# Fitting a nanobody to a DUF167 family protein

How does a binder hold a surface where greasy side chains alternate with polar groups and exposed backbone? This site, on a DUF167 family protein from Lichenihabitans, combined a loop, neighboring strands and a helix. Covering its hydrocarbon could pay, but polar groups stripped of water would need new partners.

Target sequence: MVLKADRQIFAPAFSSDGDGVRLSVRVTPRAGRTGIDGLVVDADGRASVQVRLVAAPVEGAANASLIAALAAALNLRKRDITIRSGATSRQKILHLAGDAPAIVERLELLLNPTGP

Starting nanobody: QVQLQESGGGLVQPGGSLRLSCIASGRTSSLDSAGWFRQVPGKERTFVSGIQDESPITYYVNSVKGRFTISRDRAKNTVYLQMNSLKPEDTAVYYCAAYDEDVGTDYWGQGTQVTVSS

Here is the predicted structure of the unmutated complex.
Amino acid sequence: MVLKADRQIFAPAFSSDGDGVRLSVRVTPRAGRTGIDGLVVDADGRASVQVRLVAAPVEGAANASLIAALAAALNLRKRDITIRSGATSRQKILHLAGDAPAIVERLELLLNPTGP
Amino acid sequence: QVQLQESGGGLVQPGGSLRLSCIASGRTSSLDSAGWFRQVPGKERTFVSGIQDESPITYYVNSVKGRFTISRDRAKNTVYLQMNSLKPEDTAVYYCAAYDEDVGTDYWGQGTQVTVSS
Repeated sequence: MVLKADRQIFAPAFSSDGDGVRLSVRVTPRAGRTGIDGLVVDADGRASVQVRLVAAPVEGAANASLIAALAAALNLRKRDITIRSGATSRQKILHLAGDAPAIVERLELLLNPTGP
Repeated sequence: QVQLQESGGGLVQPGGSLRLSCIASGRTSSLDSAGWFRQVPGKERTFVSGIQDESPITYYVNSVKGRFTISRDRAKNTVYLQMNSLKPEDTAVYYCAAYDEDVGTDYWGQGTQVTVSS
């Protein structure tokens, strides 16, 4: 896995960096169920993982719910997930601290569940 | 220095199909991050489809989902765009792009014209 710098031909939803994985997320607050809906891509080729949250669209509750959902889905501790940008926005950049290849593998399985 | 060479464009009737090819050559031939963009004269170049990593993870703009398929053949250093059910609004110059991690820069092909007309 080669580290992907800030410049790429499109912005993938996740990439490894030196101490973990950078993850782009688009949050949809709503009543119902928390879930990860796969990928959304804009016209500029910027991709994000779309996450539905039961939590109200109040930034503290939504952020805590997002972290809890991702920790559970990726088998990470909540303390290993930080919001690097977009704390008050539906579009967020997260850092997932840990073994980058292992985290990437879990993300790929989550987004492509028929893979190995 | 990555050199990208596109082919497969042409004139096709609505509902038809084309397969675009993008062959990478030069100092590095890795296509870990590659994609297709398109441009109509007088408008900005826009994303069509992209491919990421070994799995691979594929990306499509909504207007082409279900009609276009991106794929990659690493042995041939080639990225493909299979375009089915073509519509007049798909008419554009299609550009292949790839990111070369060794140099830290992106590369673009010269473009291939796709025209969908009755």

Numbering ran sequentially along each chain, not by an antibody scheme. Structures and outcomes alike were computed, so every verdict came from prediction rather than experiment.

At the start, the binder's framework F37 lay against target I9, and its F47 against target F10, V41 and G45, with CDR2 and CDR3 supplying further contacts. Each design was compared with the baseline, the best sequence up to that point.

## 1. Y99H

In the binder's CDR3, Y99 rested against target R7 and Q8 and hydrogen-bonded to the R7 backbone. Histidine was predicted to boost binding greatly and entered the baseline. H99 kept only the Q8 contact. Elsewhere, binder T46 reached target A43 and binder P56 reached target E108, while binder Q52 lost a hydrogen bond. Perhaps the smaller ring let the nanobody settle differently.

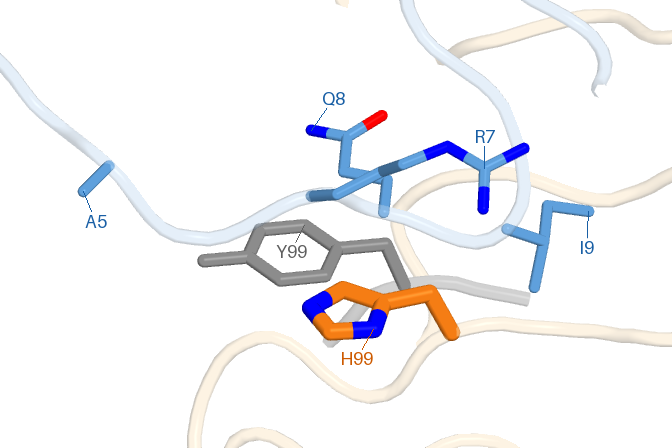
Y99H near target R7, Q8 and I9, with the old side chain gray, the new one orange and target residues blue. Dashes in these pictures mark polar contacts in a single prediction; the text follows the consensus of the predictions, so the two can differ.

## 2. S33A+A98L

S33 in CDR1 grazed target Q8, I9 and F10, and A98 in CDR3 grazed I9. The pair was computed to be highly unfavorable. A33 met target F10, but L98 stayed marginal and the new contacts from binder T46 and P56 vanished. Neither substitution could be blamed individually.

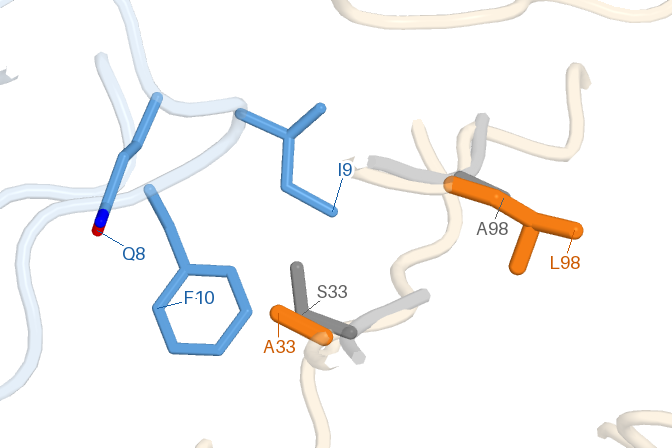
S33A+A98L beside target Q8, I9 and F10.

## 3. S33R

The same serine, at the edge of target Q8, I9 and F10, became arginine. This design was predicted to bind far worse. No reliable pose emerged, though a long, charged side chain plausibly fitted poorly beside isoleucine and phenylalanine.

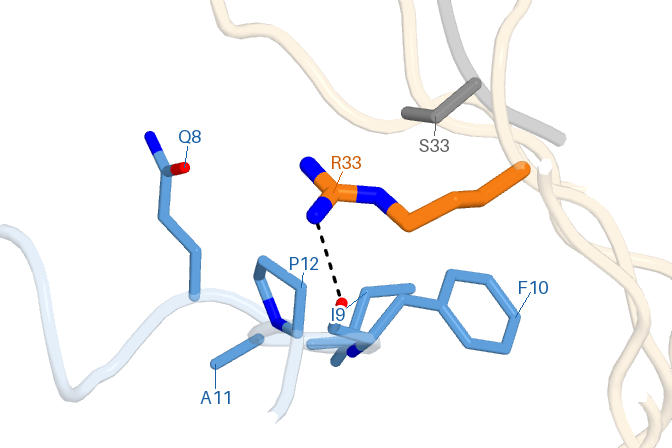
S33R with target Q8, I9, F10 and P12.

## 4. S55T

CDR2's S55 touched target F14 and hydrogen-bonded to E108 in the target helix. Threonine was predicted to diminish binding sharply. Despite keeping a hydroxyl, T55 only brushed E108, and binder Q52 and P56 lost contacts as others formed along the target loop. The added methyl may have spoiled the hydroxyl's approach.

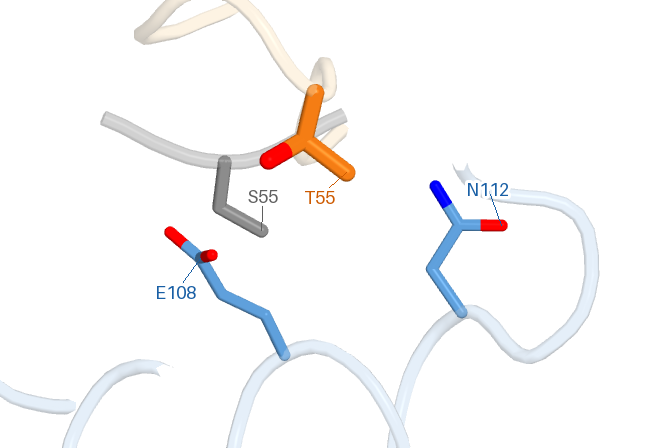
S55T near target E108 and N112, with the old binder overlaid on the new pose.

## 5. A34F+Q52L

A34 in CDR1 skimmed target I9 and F10, while Q52 in CDR2 lay against target P12. Together the substitutions were computed to be favorable, and both joined the baseline. L52 covered target F10 as well as P12, F34 remained peripheral, and binder I57 shifted from target F14 to L111. Leucine suited those nonpolar rings chemically, but its contribution was not isolated.

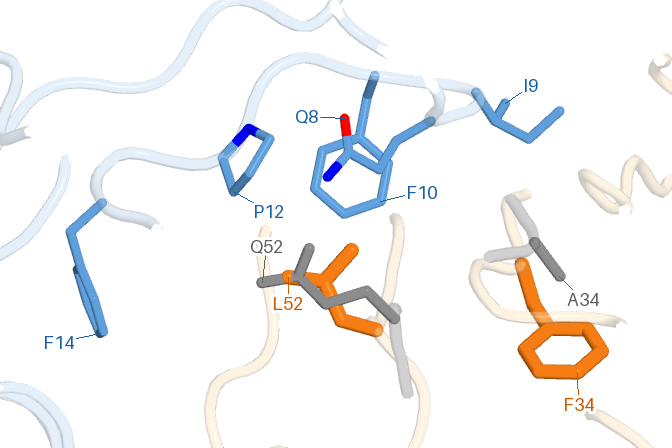
A34F+Q52L with target I9, F10, P12 and F14.

## 6. S33A

Binder S33, now in slight contact with target Q8 and I9, became alanine alone. Predicted binding diminished steeply, leaving no trustworthy pose. Since only a hydroxyl had gone, that group apparently mattered more than its faint contacts suggested.

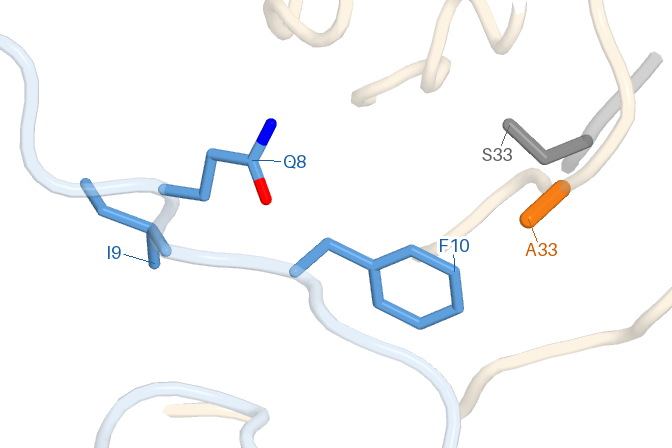
S33A beside target Q8, I9 and F10.

## 7. L52P

Binder L52 sat against target F10 and P12. With proline there, the nanobody was predicted to bind worse. P52 touched the same residues, so the cost may have come from a shorter reach or a constrained CDR2 backbone.

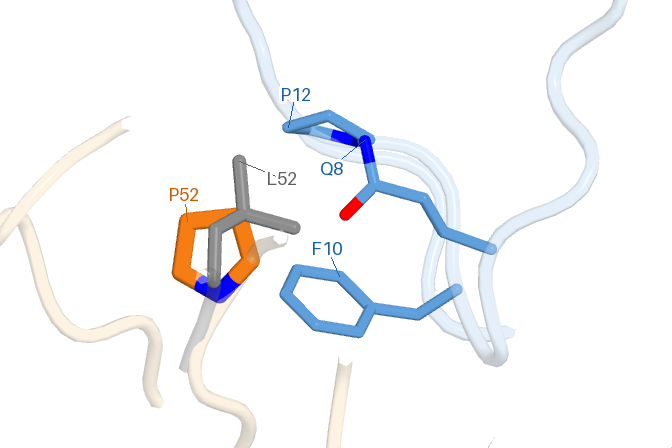
L52P facing target Q8, F10 and P12.

## 8. D106N

D106 in CDR3 leaned on target I9. Asparagine was computed to be roughly neutral, and the baseline stood. N106 kept that contact, although binder I57 let go of target L111. The negative charge seemed dispensable in this setting.

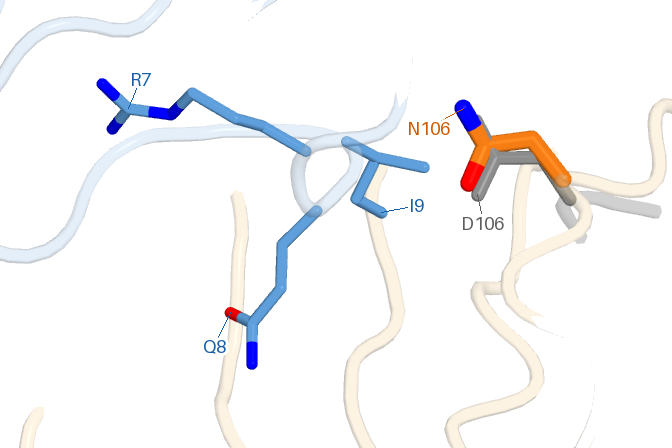
D106N near target R7, Q8 and I9.

## 9. I57V

CDR2's I57 lay along the target helix at E108 and L111. Valine left predicted binding essentially unchanged and was not adopted. The shorter side chain touched E108 but missed L111, suggesting that the latter contact was worth little.

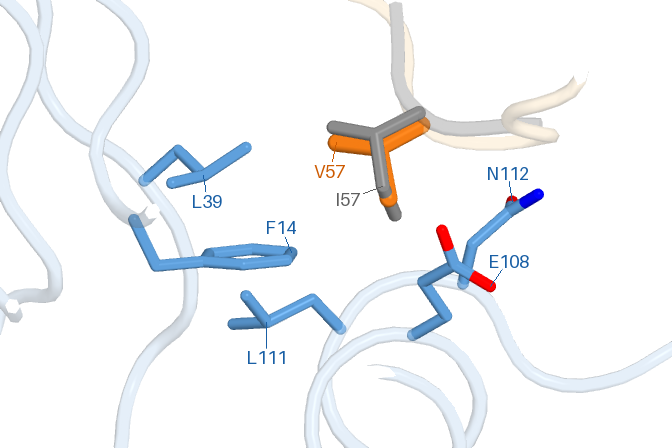
I57V with target F14, E108 and L111.

## 10. Y59F

Y59 in CDR2 nestled among target F10, P12, L39, V41 and A47. Phenylalanine was computed to be strongly unfavorable, and the complex could not be modelled with confidence. The missing hydroxyl had bonded to the target A13 backbone in the starting design. That bond was not evident in this baseline, so it offered only a tentative explanation.

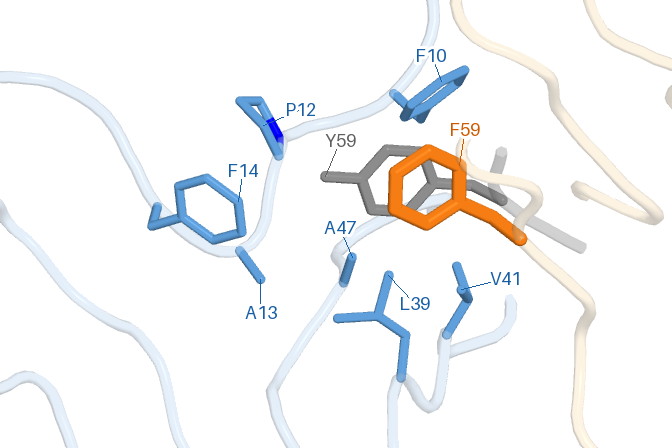
Y59F among target F10, P12, A13, L39, V41 and A47.

## 11. F34I+A97P

Binder F34 hardly reached target F10, while A97 in CDR3 rested on target I9. The design was predicted to bind about as well as the baseline, which stayed. P97 still met I9 and I34 remained marginal, so both nonpolar replacements appeared to be accommodated.

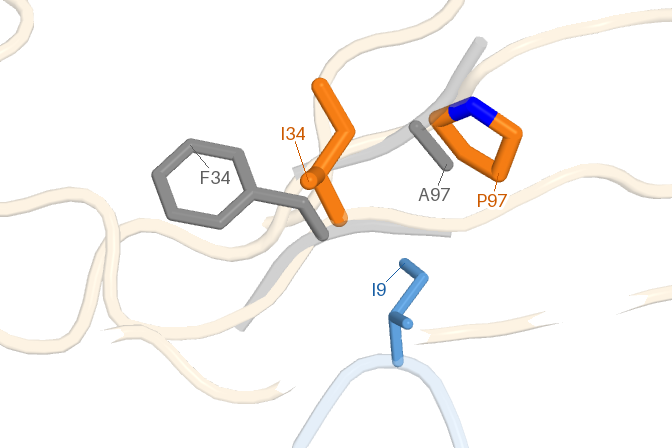
F34I+A97P near target I9.

## 12. D106E

Binder D106, still against target I9, was lengthened to glutamate. The computed effect was negligible, so aspartate remained. E106 touched the same isoleucine, and its extra reach found no new partner.

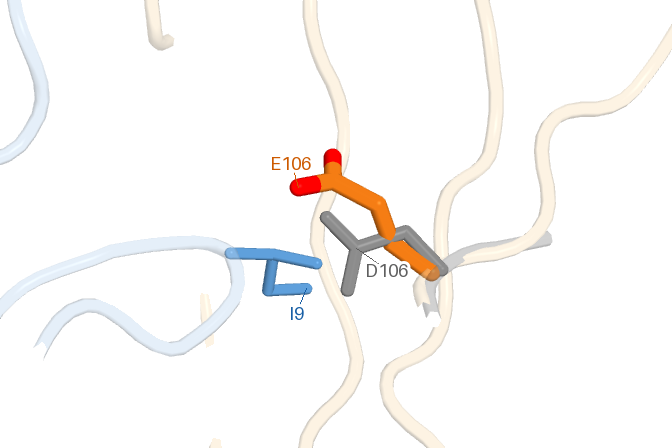
D106E beside target I9.

## 13. F34Y

Binder F34, on the fringe of target F10, gained a hydroxyl. Predicted binding held steady, and phenylalanine was retained. Y34 only skimmed target I9 and F10, consistent with a position that did little direct work at the interface.

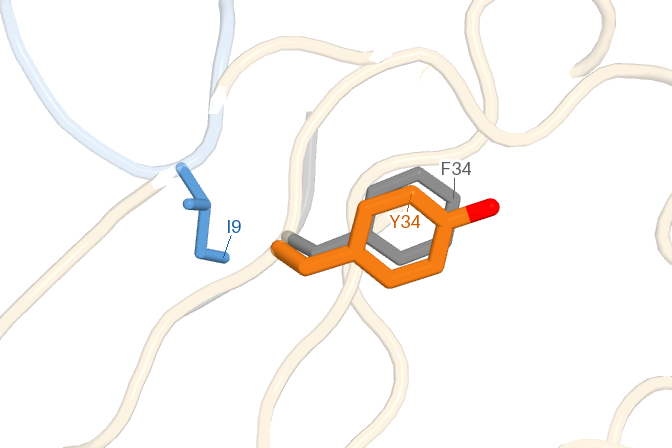
F34Y near target I9.

## 14. D32S

D32 in CDR1 had no persistent contact with the target. Serine was predicted to boost binding and was carried into the baseline. Both S32 and its neighbor S33 now hydrogen-bonded to target Q8, and binder D106 formed a salt bridge with target R7. Trading a carboxylate for a small, neutral hydroxyl probably let CDR1 approach the target loop more closely.

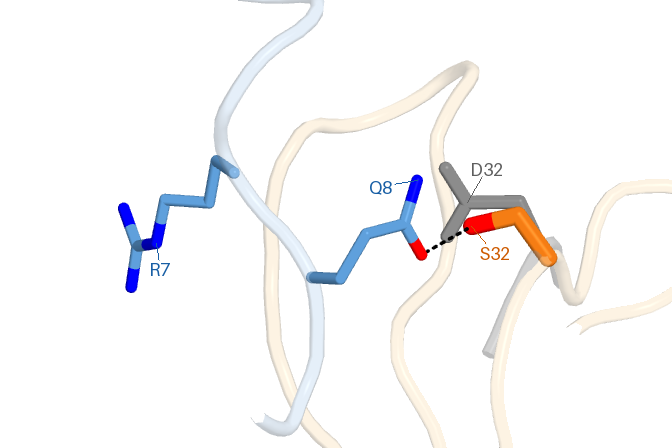
D32S with target R7 and Q8.

## 15. D106P

Binder D106 now paired with target R7 while touching I9. Proline was computed to be unfavorable. It preserved the I9 contact but lost the salt bridge. Charge may have mattered more than when asparagine was tolerated, though proline could also have distorted CDR3.

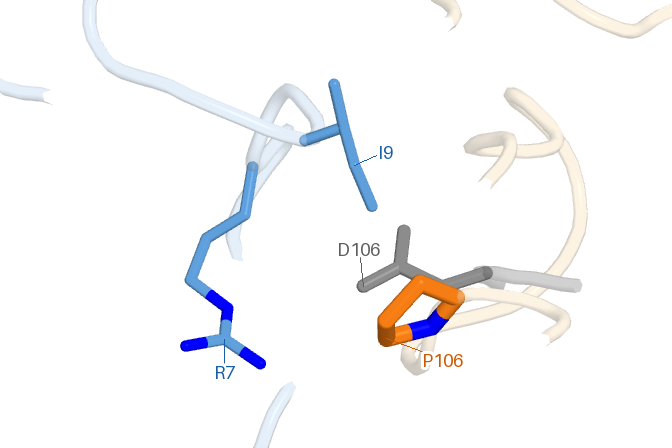
D106P near target R7 and I9.

## 16. Y59F

On the updated baseline, binder Y59 still lay among target F10, P12, L39, V41 and A47. The phenylalanine design was again predicted to bind far worse, with no dependable pose. The new CDR1 bonds evidently could not compensate for the lost hydroxyl.

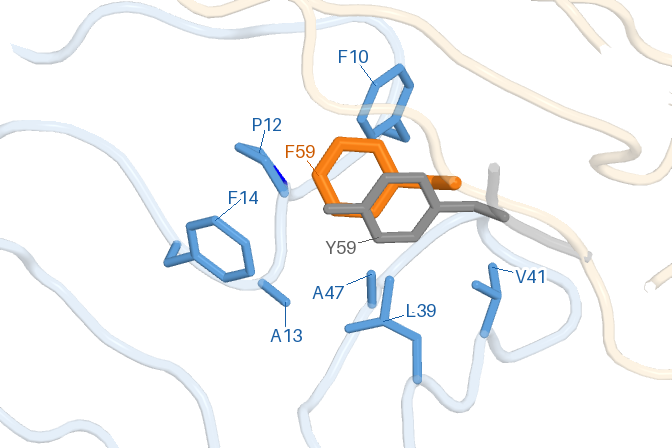
Y59F on the updated baseline, among target F10, P12, A13, L39 and V41.

## 17. I57L

Binder I57 touched target E108 and L111. Leucine made no appreciable difference to predicted binding and was set aside. L57 kept those partners and added target F14, L39 and N112. As with valine, the extent of contact here seemed to count for little.

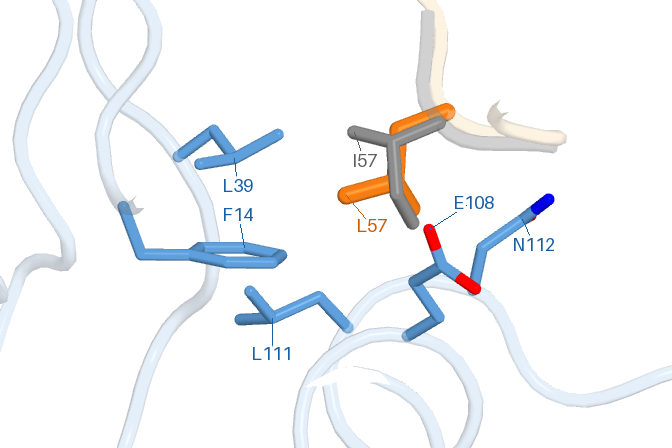
I57L with target F14, L39, E108, L111 and N112.

## 18. Y59R+D106K

Binder Y59 occupied the nonpolar patch around target F10, P12 and V41, and binder D106 contacted target R7 and I9. The combination was predicted to diminish binding severely and gave no credible pose. Arginine would have brought charge into a greasy patch, and lysine would have faced a like charge at R7. Either could have been responsible.

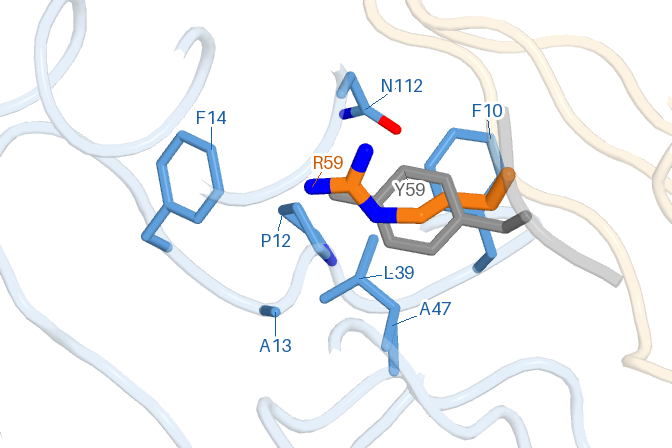
Y59R, from Y59R+D106K, among target F10, P12, A13, L39 and A47.

## 19. S33W

Binder S33 nestled against target Q8 and I9, hydrogen-bonding to Q8 and the I9 backbone. Tryptophan was computed to be unfavorable. W33 lay on target I9 and F10 but made neither bond. Binder S32 lost its bond too, and binder L52 left target Q8 and F10. New contacts from binder Y59 and W108 apparently could not replace that network.

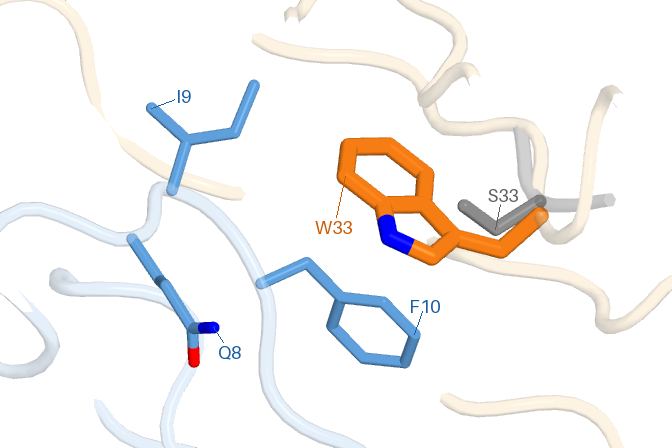
S33W against target Q8, I9 and F10.

## What the target wanted

The best design was number 14, carrying D32S+A34F+Q52L+Y99H. It was predicted to bind far better than the start, with a confidently modelled interface.

Final nanobody: QVQLQESGGGLVQPGGSLRLSCIASGRTSSLSSFGWFRQVPGKERTFVSGILDESPITYYVNSVKGRFTISRDRAKNTVYLQMNSLKPEDTAVYYCAAHDEDVGTDYWGQGTQVTVSS

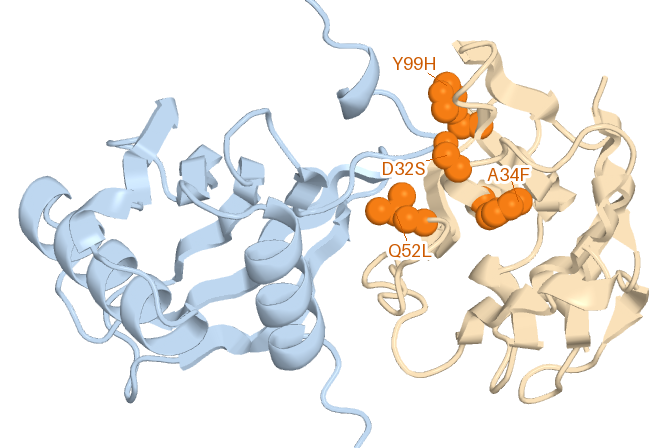
The final complex, with the target pale blue, the binder pale orange and side chains that differ from the start as orange spheres.

Along the target loop, the predictions favored small hydroxyl side chains at binder positions 32 and 33, both bonding to target Q8. They preferred histidine to tyrosine at 99, where it finally touched target R7, Q8 and I9, and aspartate to proline at 106, opposite target R7.

Over the nonpolar patch around target F10 and P12, they favored tyrosine at binder 59, hydroxyl included, and leucine over proline at 52. Binder F37 and F47 supplied further cover but were never varied. At the helix, serine at binder 55 suited target E108, whereas positions 57 and 34 tolerated several hydrophobic side chains.

The predictions argued against replacing binder S33, branching S55, stripping the hydroxyl from Y59, or putting proline at 52 or 106. Well-placed polar groups appeared to matter more than simply touching more of the target.